A valine on a beta strand lay amid the binding site of the target, a GOLD domain-containing protein from Bacteroidota. Other nonpolar side chains accompanied it, and lysines bordered the surface. A 94-residue minibinder was varied against this site. Every structure and binding outcome described here came from computation rather than experiment.

Target sequence: MRNSYLIFALFAIFIMNNNAAKAQSGQELVDLCNIIADDATYLKDFQVKLDAAKPGEEKPNMKFSVVLSKSTQYRFSICNSKDYTGKAIVSLYDNNRLLGTNYLVATGKNYPFFDFKCQSTGVYHIFIDFKEGEQGLAVVLLSFVQKL

Starting binder sequence: MSLIEKLREEFRRRLEAKKLSEYADEVDEVLEELDEYFRSNPGAAREFLEDAESSGSPRDEGTFIFVVRDKNGRPLVERVPLSEFVDYLREVLA

Structure prediction before any mutation:
Amino acid sequence: MRNSYLIFALFAIFIMNNNAAKAQSGQELVDLCNIIADDATYLKDFQVKLDAAKPGEEKPNMKFSVVLSKSTQYRFSICNSKDYTGKAIVSLYDNNRLLGTNYLVATGKNYPFFDFKCQSTGVYHIFIDFKEGEQGLAVVLLSFVQKL
Amino acid sequence: MSLIEKLREEFRRRLEAKKLSEYADEVDEVLEELDEYFRSNPGAAREFLEDAESSGSPRDEGTFIFVVRDKNGRPLVERVPLSEFVDYLREVLA
């Protein structure tokens, strides 16, 4: 009984420390990504933490939805935490059609950003997962580049 | 009054409160384009309504982003949760 109480206390402290570290690391990544976005204007950030995929299961992902305006160039910048091995893959869809990604399947390369020239005002879907289903923490930064 | 008109009036009021009334026509244009999009894509409207109604996942809320330009060409940004469009989305799907 007393040993179980000590285990719960240590677990609570561990959870709090991990959450605080991840929150601070997330904001540091946002600041870094904004520097990498160069002279593009910040619009929104997406902070993503995913556990490693379990054997035999699909890899975890997160989905975010945004409205983007026609005749506008956007930039998606990807910054991975060095505390984890996972490399974030961003995939942009309008409905079921892939419009852009930072990951080249043919070579297995992850790129630090990609641009999207929006031709139609509407809803777009941002899917974020990690290469090979590895555990990761990343920030994806959505920025305004220019009107077209 | 239709629900898209109610949204237009709400956003005009928000622009007025921020002293950005000169951008009302650009915001109206984006809203009209979005209305055409949802009416032409009821699957997208249904998906967003389902996301907005699931309420247990704040990370899953969509965001409506206005990007307009000031007189110097600099972007002005307004961000609105898609959950504010729930009643409108129900009307589109009715």

In the starting model, the binder's second and third helices covered that valine, target Val67, along with target Val123, and formed salt bridges to target Lys63 and Lys70. A binder loop paired with the target's backbone, and two binder strands lay over target Leu43 and Phe144. Each variant was compared with the parent sequence, meaning the best design up to that point.

The first variant changed binder Phe38 to Asn and Pro75 to Tyr. With these present, the binder's hold was predicted to loosen. Phe38, in the second helix, had rested against target Val123, and Pro75, in the second strand, against target Thr41 and Phe144. No reliable pose emerged, so lost nonpolar contact and crowding by tyrosine were only possible explanations.

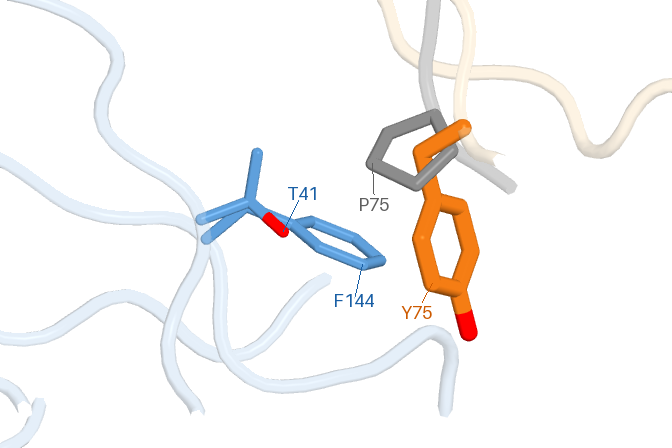
Binder Pro75 to Tyr beside target Thr41 and Phe144, with the old side chain gray, the new one orange and target residues blue. These views use one predicted model apiece and draw its polar contacts as dashes; the text goes by what most predictions agree on, which may be fewer bonds.

For the variant with binder Glu47 to Pro and Asp87 to Glu, computed binding strength stayed about level. Third-helix residues Glu47 and Asp51 both lost their salt bridges to target Lys63, while position 87 made no steady contact in either form. Those bridges seemed dispensable here, but the parent sequence was retained.

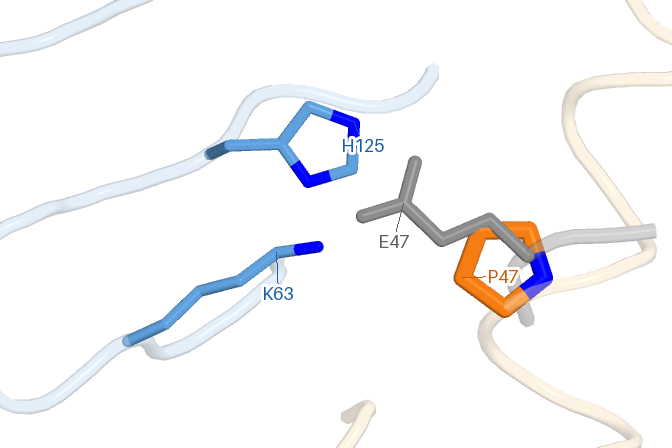
Binder Glu47 to Pro near target Lys63 and His125.

Predicted binding worsened with binder Glu33 to Tyr, Thr63 to Tyr and Ile65 to Val. In the second helix, Glu33 had paired with target Lys70 and hydrogen-bonded to target Thr121. The loop backbone at Thr63 had bonded to target Ser65 and Val67, whereas Ile65 only grazed the surface. The variant could not be placed confidently, though bulky rings may have suited these polar contacts poorly.

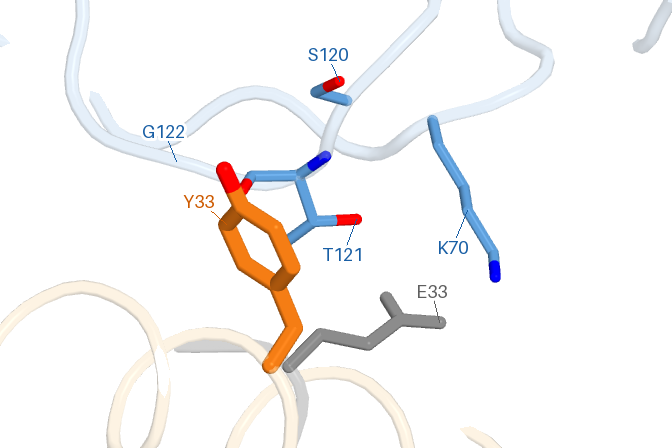
Binder Glu33 to Tyr, laid onto the parent pose, near target Lys70 and Thr121.

Tyr37 to Thr and Thr63 to Trp, when placed in the parent sequence, shifted modelled binding unfavorably. From the second helix, Tyr37 had covered target Gly122 and Val123 and hydrogen-bonded to target Asn95 and the Val123 backbone. Threonine was probably too short to do likewise, but without a dependable pose the tryptophan remained equally suspect.

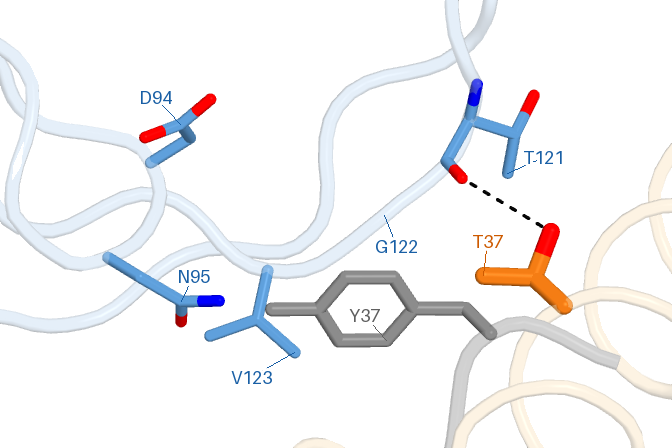
Binder Tyr37 to Thr near target Asn95, Gly122 and Val123.

Once binder Glu33 went to Met and Arg79 to Phe, the hold on the target was expected to weaken. Methionine could not keep the salt bridge to target Lys70, and phenylalanine lacked the donor groups of Arg79, which had hydrogen-bonded from the second strand to the backbone of target Leu43. Either loss might have mattered, as the new pose was uncertain.

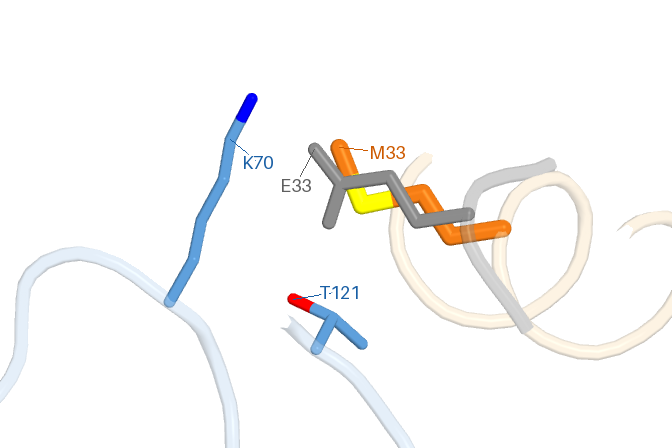
Binder Glu33 to Met beside target Lys70 and Thr121.

For the variant with binder Glu50 to Ala, Thr63 to Pro and Leu76 to Phe, predicted binding strength grew greatly. None of the new residues touched the target steadily, and the backbone bonds of Thr63 disappeared. Elsewhere, binder Arg69 gained hydrogen bonds to target Thr41 and the backbone of target Asp39. Proline may have usefully stiffened the loop, but the contacts did not single out a cause. All three mutations were carried forward.

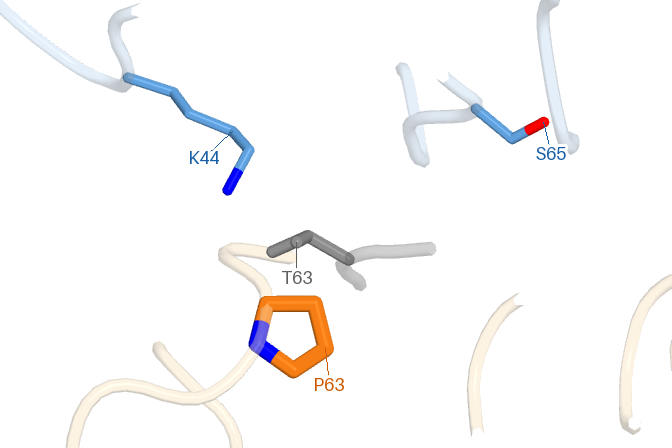
Binder Thr63 to Pro near target Lys44 and Ser65.

Computed binding with binder Glu47 to Ser and Arg79 to Leu worsened sharply. The side chains that had reached target Lys63 and the target Leu43 backbone were gone, and no trustworthy pose remained. Because losing Glu47 had been tolerated earlier, suspicion fell more on the loss of Arg79.

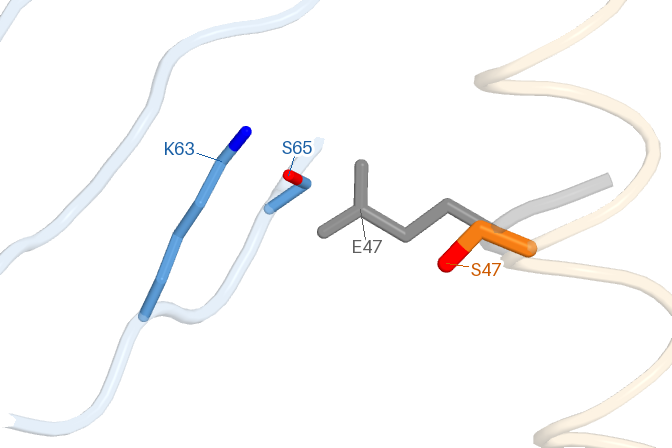
Binder Glu47 to Ser, laid onto the parent pose, near target Lys63 and Ser65.

Phe48 to Leu and Phe64 to Gln, introduced into the parent sequence, gave a large favorable shift in predicted binding. In the third helix, Phe48 had contacted target Ser65, Val66, Val67 and Val123, of which leucine kept only Ser65. In the first strand, Gln64 stayed against target Leu43 and exchanged contact with target Leu68 and Leu142 for a hydrogen bond to the target Val67 backbone. Smaller side chains perhaps let the helices settle, since binder Ala44 now reached target Val123. Both mutations were kept.

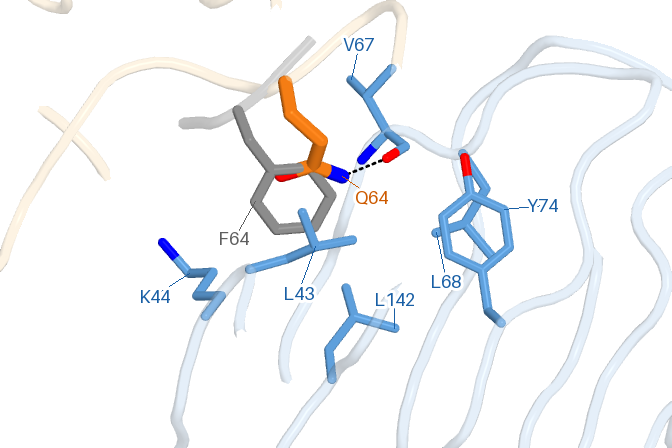
Binder Phe64 to Gln among target Leu43, Val67, Leu68 and Leu142.

With binder Glu33 to Asp and Leu48 to Phe in place, the modelled hold loosened. Asp33 kept the salt bridge to target Lys70 but lost the hydrogen bond to target Thr121. The restored ring lay on target Val67 and Val123, while binder Leu34 lost contact with target Val67, suggesting competition for that surface.

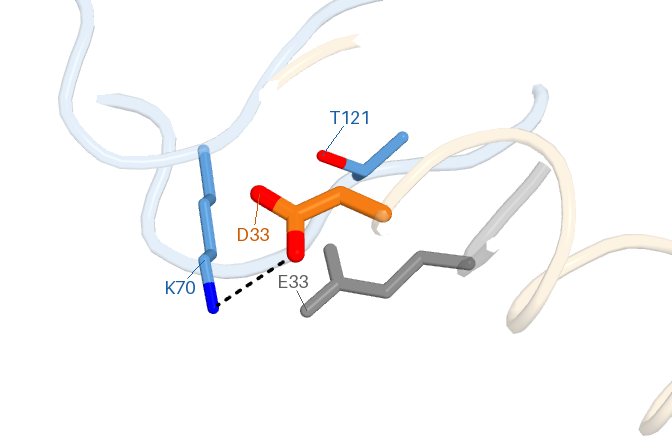
Binder Glu33 to Asp beside target Lys70 and Thr121.

For the variant with binder Glu33 to Asp and Gln64 to Phe, computed binding strength grew. Asp33 again paired with target Lys70, while Phe64 and binder Phe38 both settled against target Val67. This became the parent sequence. Since Asp33 appeared in both this variant and the preceding one, the comparison suggested that leucine suited position 48 and that Gln64 was unnecessary.

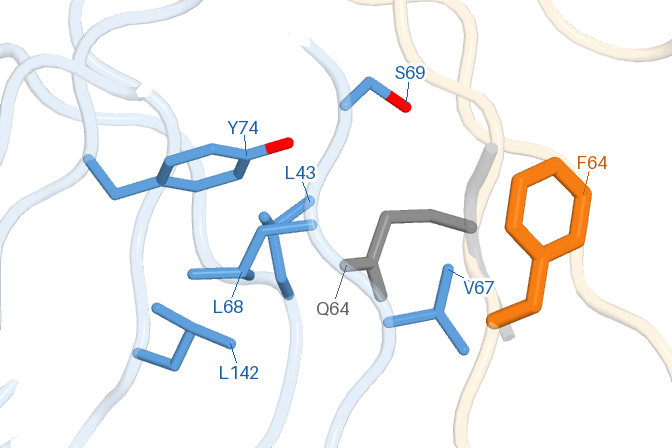
Binder Gln64 to Phe among target Leu43, Val67, Leu68 and Leu142.

Binding with Val30 to Gln and Leu34 to Met, both in the binder's second helix, was predicted to worsen. Position 30 remained marginal, but methionine merely brushed target Val67, where leucine had sat firmly, and binder Tyr37 lost its bond to the target Val123 backbone. Branched leucine probably fitted better than flexible methionine.

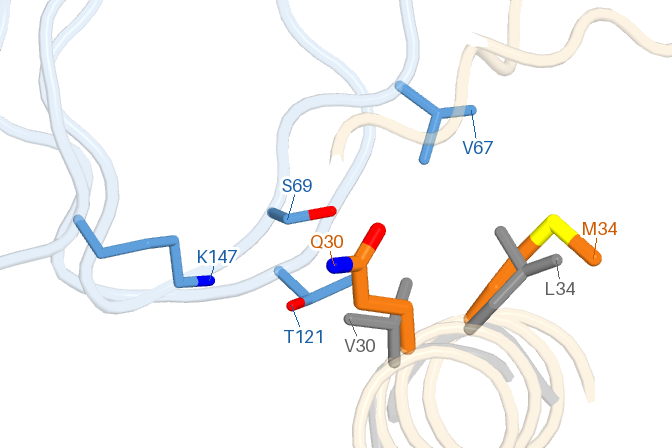
Binder Leu34 to Met and Val30 to Gln near target Val67, Ser69, Thr121 and Lys147.

Glu61 to Tyr and Arg69 to His, placed in the parent sequence, shifted modelled binding far for the worse. Loop position 61 only skimmed target Lys44 either way. In the first strand, histidine still lay against target Phe144 but lost arginine's hydrogen bonds to target Thr41 and the backbone of target Phe144 and Val145, presumably for lack of reach.

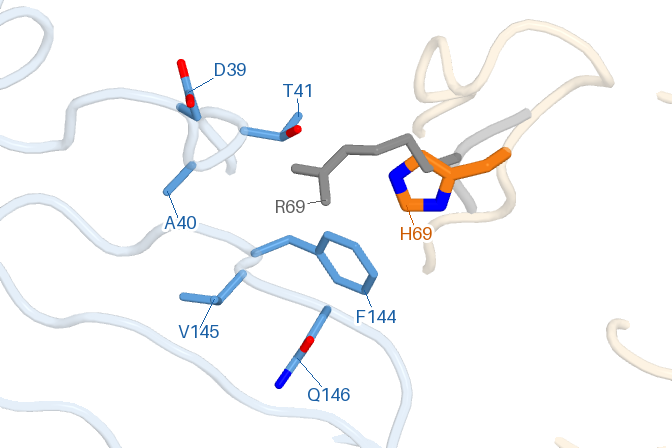
Binder Arg69 to His near target Thr41, Phe144 and Val145.

When the binder carried Glu26 to Tyr and Asp33 to Gln, its predicted hold slackened greatly. These second-helix acids had formed salt bridges with target Lys147 and Lys70, respectively. Tyrosine hydrogen-bonded to target Thr72 and the Lys70 backbone, and glutamine to target Thr121, yet these neutral contacts apparently did not compensate. Binder Tyr37 and Phe38 also lost contacts.

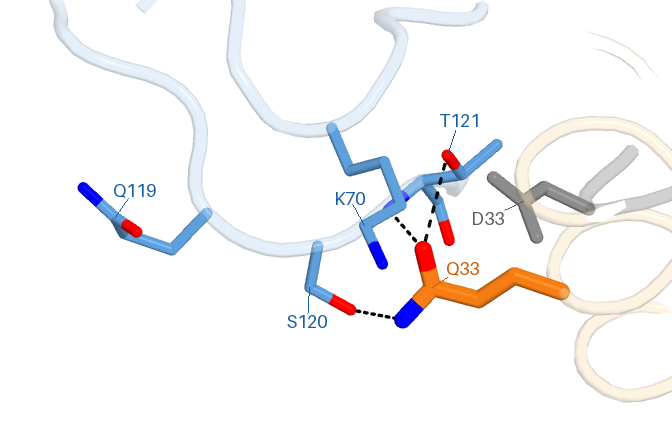
Binder Asp33 to Gln beside target Lys70 and Thr121.

For the variant with binder Glu26 to Arg and Val77 to Lys, expected binding strength persisted about unchanged. Arg26 put a like charge near target Lys147 but hydrogen-bonded to target Thr72 and the Lys70 backbone. In the second strand, Lys77 met target Thr41 and bonded to the target Tyr42 backbone. Gains may have offset losses, or the Glu26 bridge mattered little. The parent sequence stood.

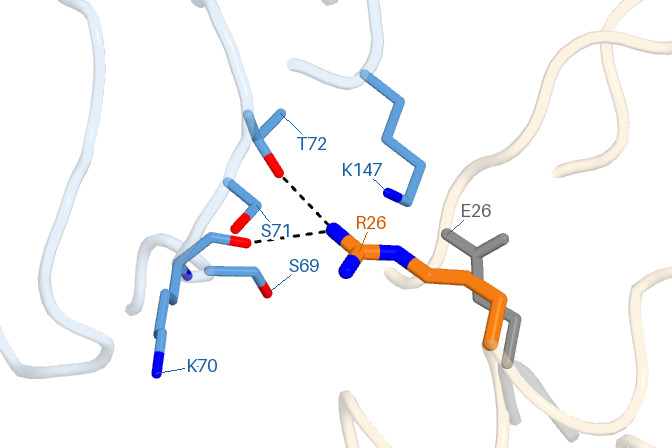
Binder Glu26 to Arg near target Lys70, Thr72 and Lys147.

Modelled binding with binder Pro63 to Val, Arg69 to Lys and Arg79 to Met worsened greatly. Val63 lacked the backbone bond that proline had by then formed with target Val67, Lys69 kept none of arginine's hydrogen bonds, and Met79 lost the bond to target Leu43. Charge alone seemed insufficient at position 69, although the pose also moved and no mutation could be blamed separately.

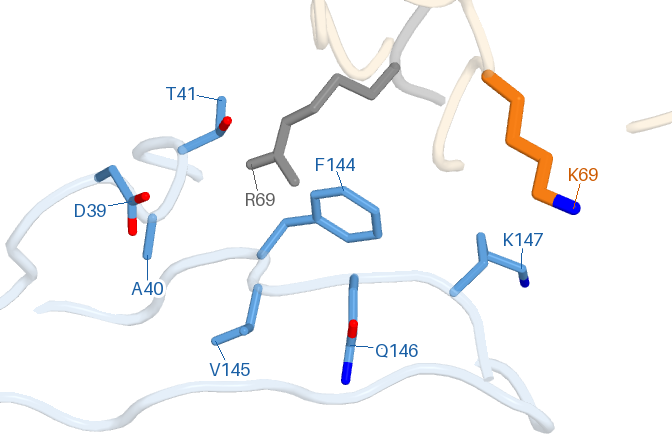
Binder Arg69 to Lys near target Thr41, Phe144, Val145 and Lys147.

The best design overall carried Glu33 to Asp, Phe48 to Leu, Glu50 to Ala, Thr63 to Pro and Leu76 to Phe. It was predicted to bind far better than the start, through a confidently modelled interface.

Final binder sequence: MSLIEKLREEFRRRLEAKKLSEYADEVDEVLEDLDEYFRSNPGAARELLADAESSGSPRDEGPFIFVVRDKNGRPFVERVPLSEFVDYLREVLA

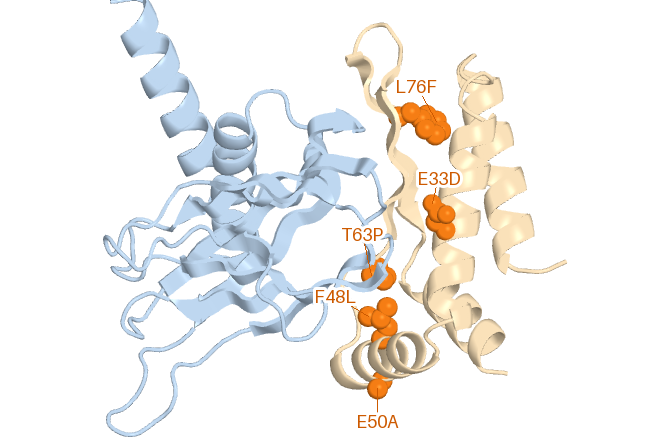
The final complex, with the target pale blue, the binder pale orange and side chains that differ from the start as orange spheres.

The predictions favored nonpolar cover for target Val67 and Val123, supplied by binder Leu34, Tyr37, Phe38, Leu48 and Phe64, with Pro63 in the adjoining loop and binder Ile65 and Val67 over target Leu43. Around this patch they favored an acid at binder position 33 facing target Lys70, and arginines at binder positions 69 and 79 donating hydrogen bonds to the target's backbone. Salt bridges from binder positions 26 and 47 appeared more negotiable. Because mutations always came in groups, the cautions remained inferences: in the binder, avoid neutralizing position 33, replacing either arginine, placing large rings at 48 or 63, or trading the aromatics at 37 and 38 for small polar side chains.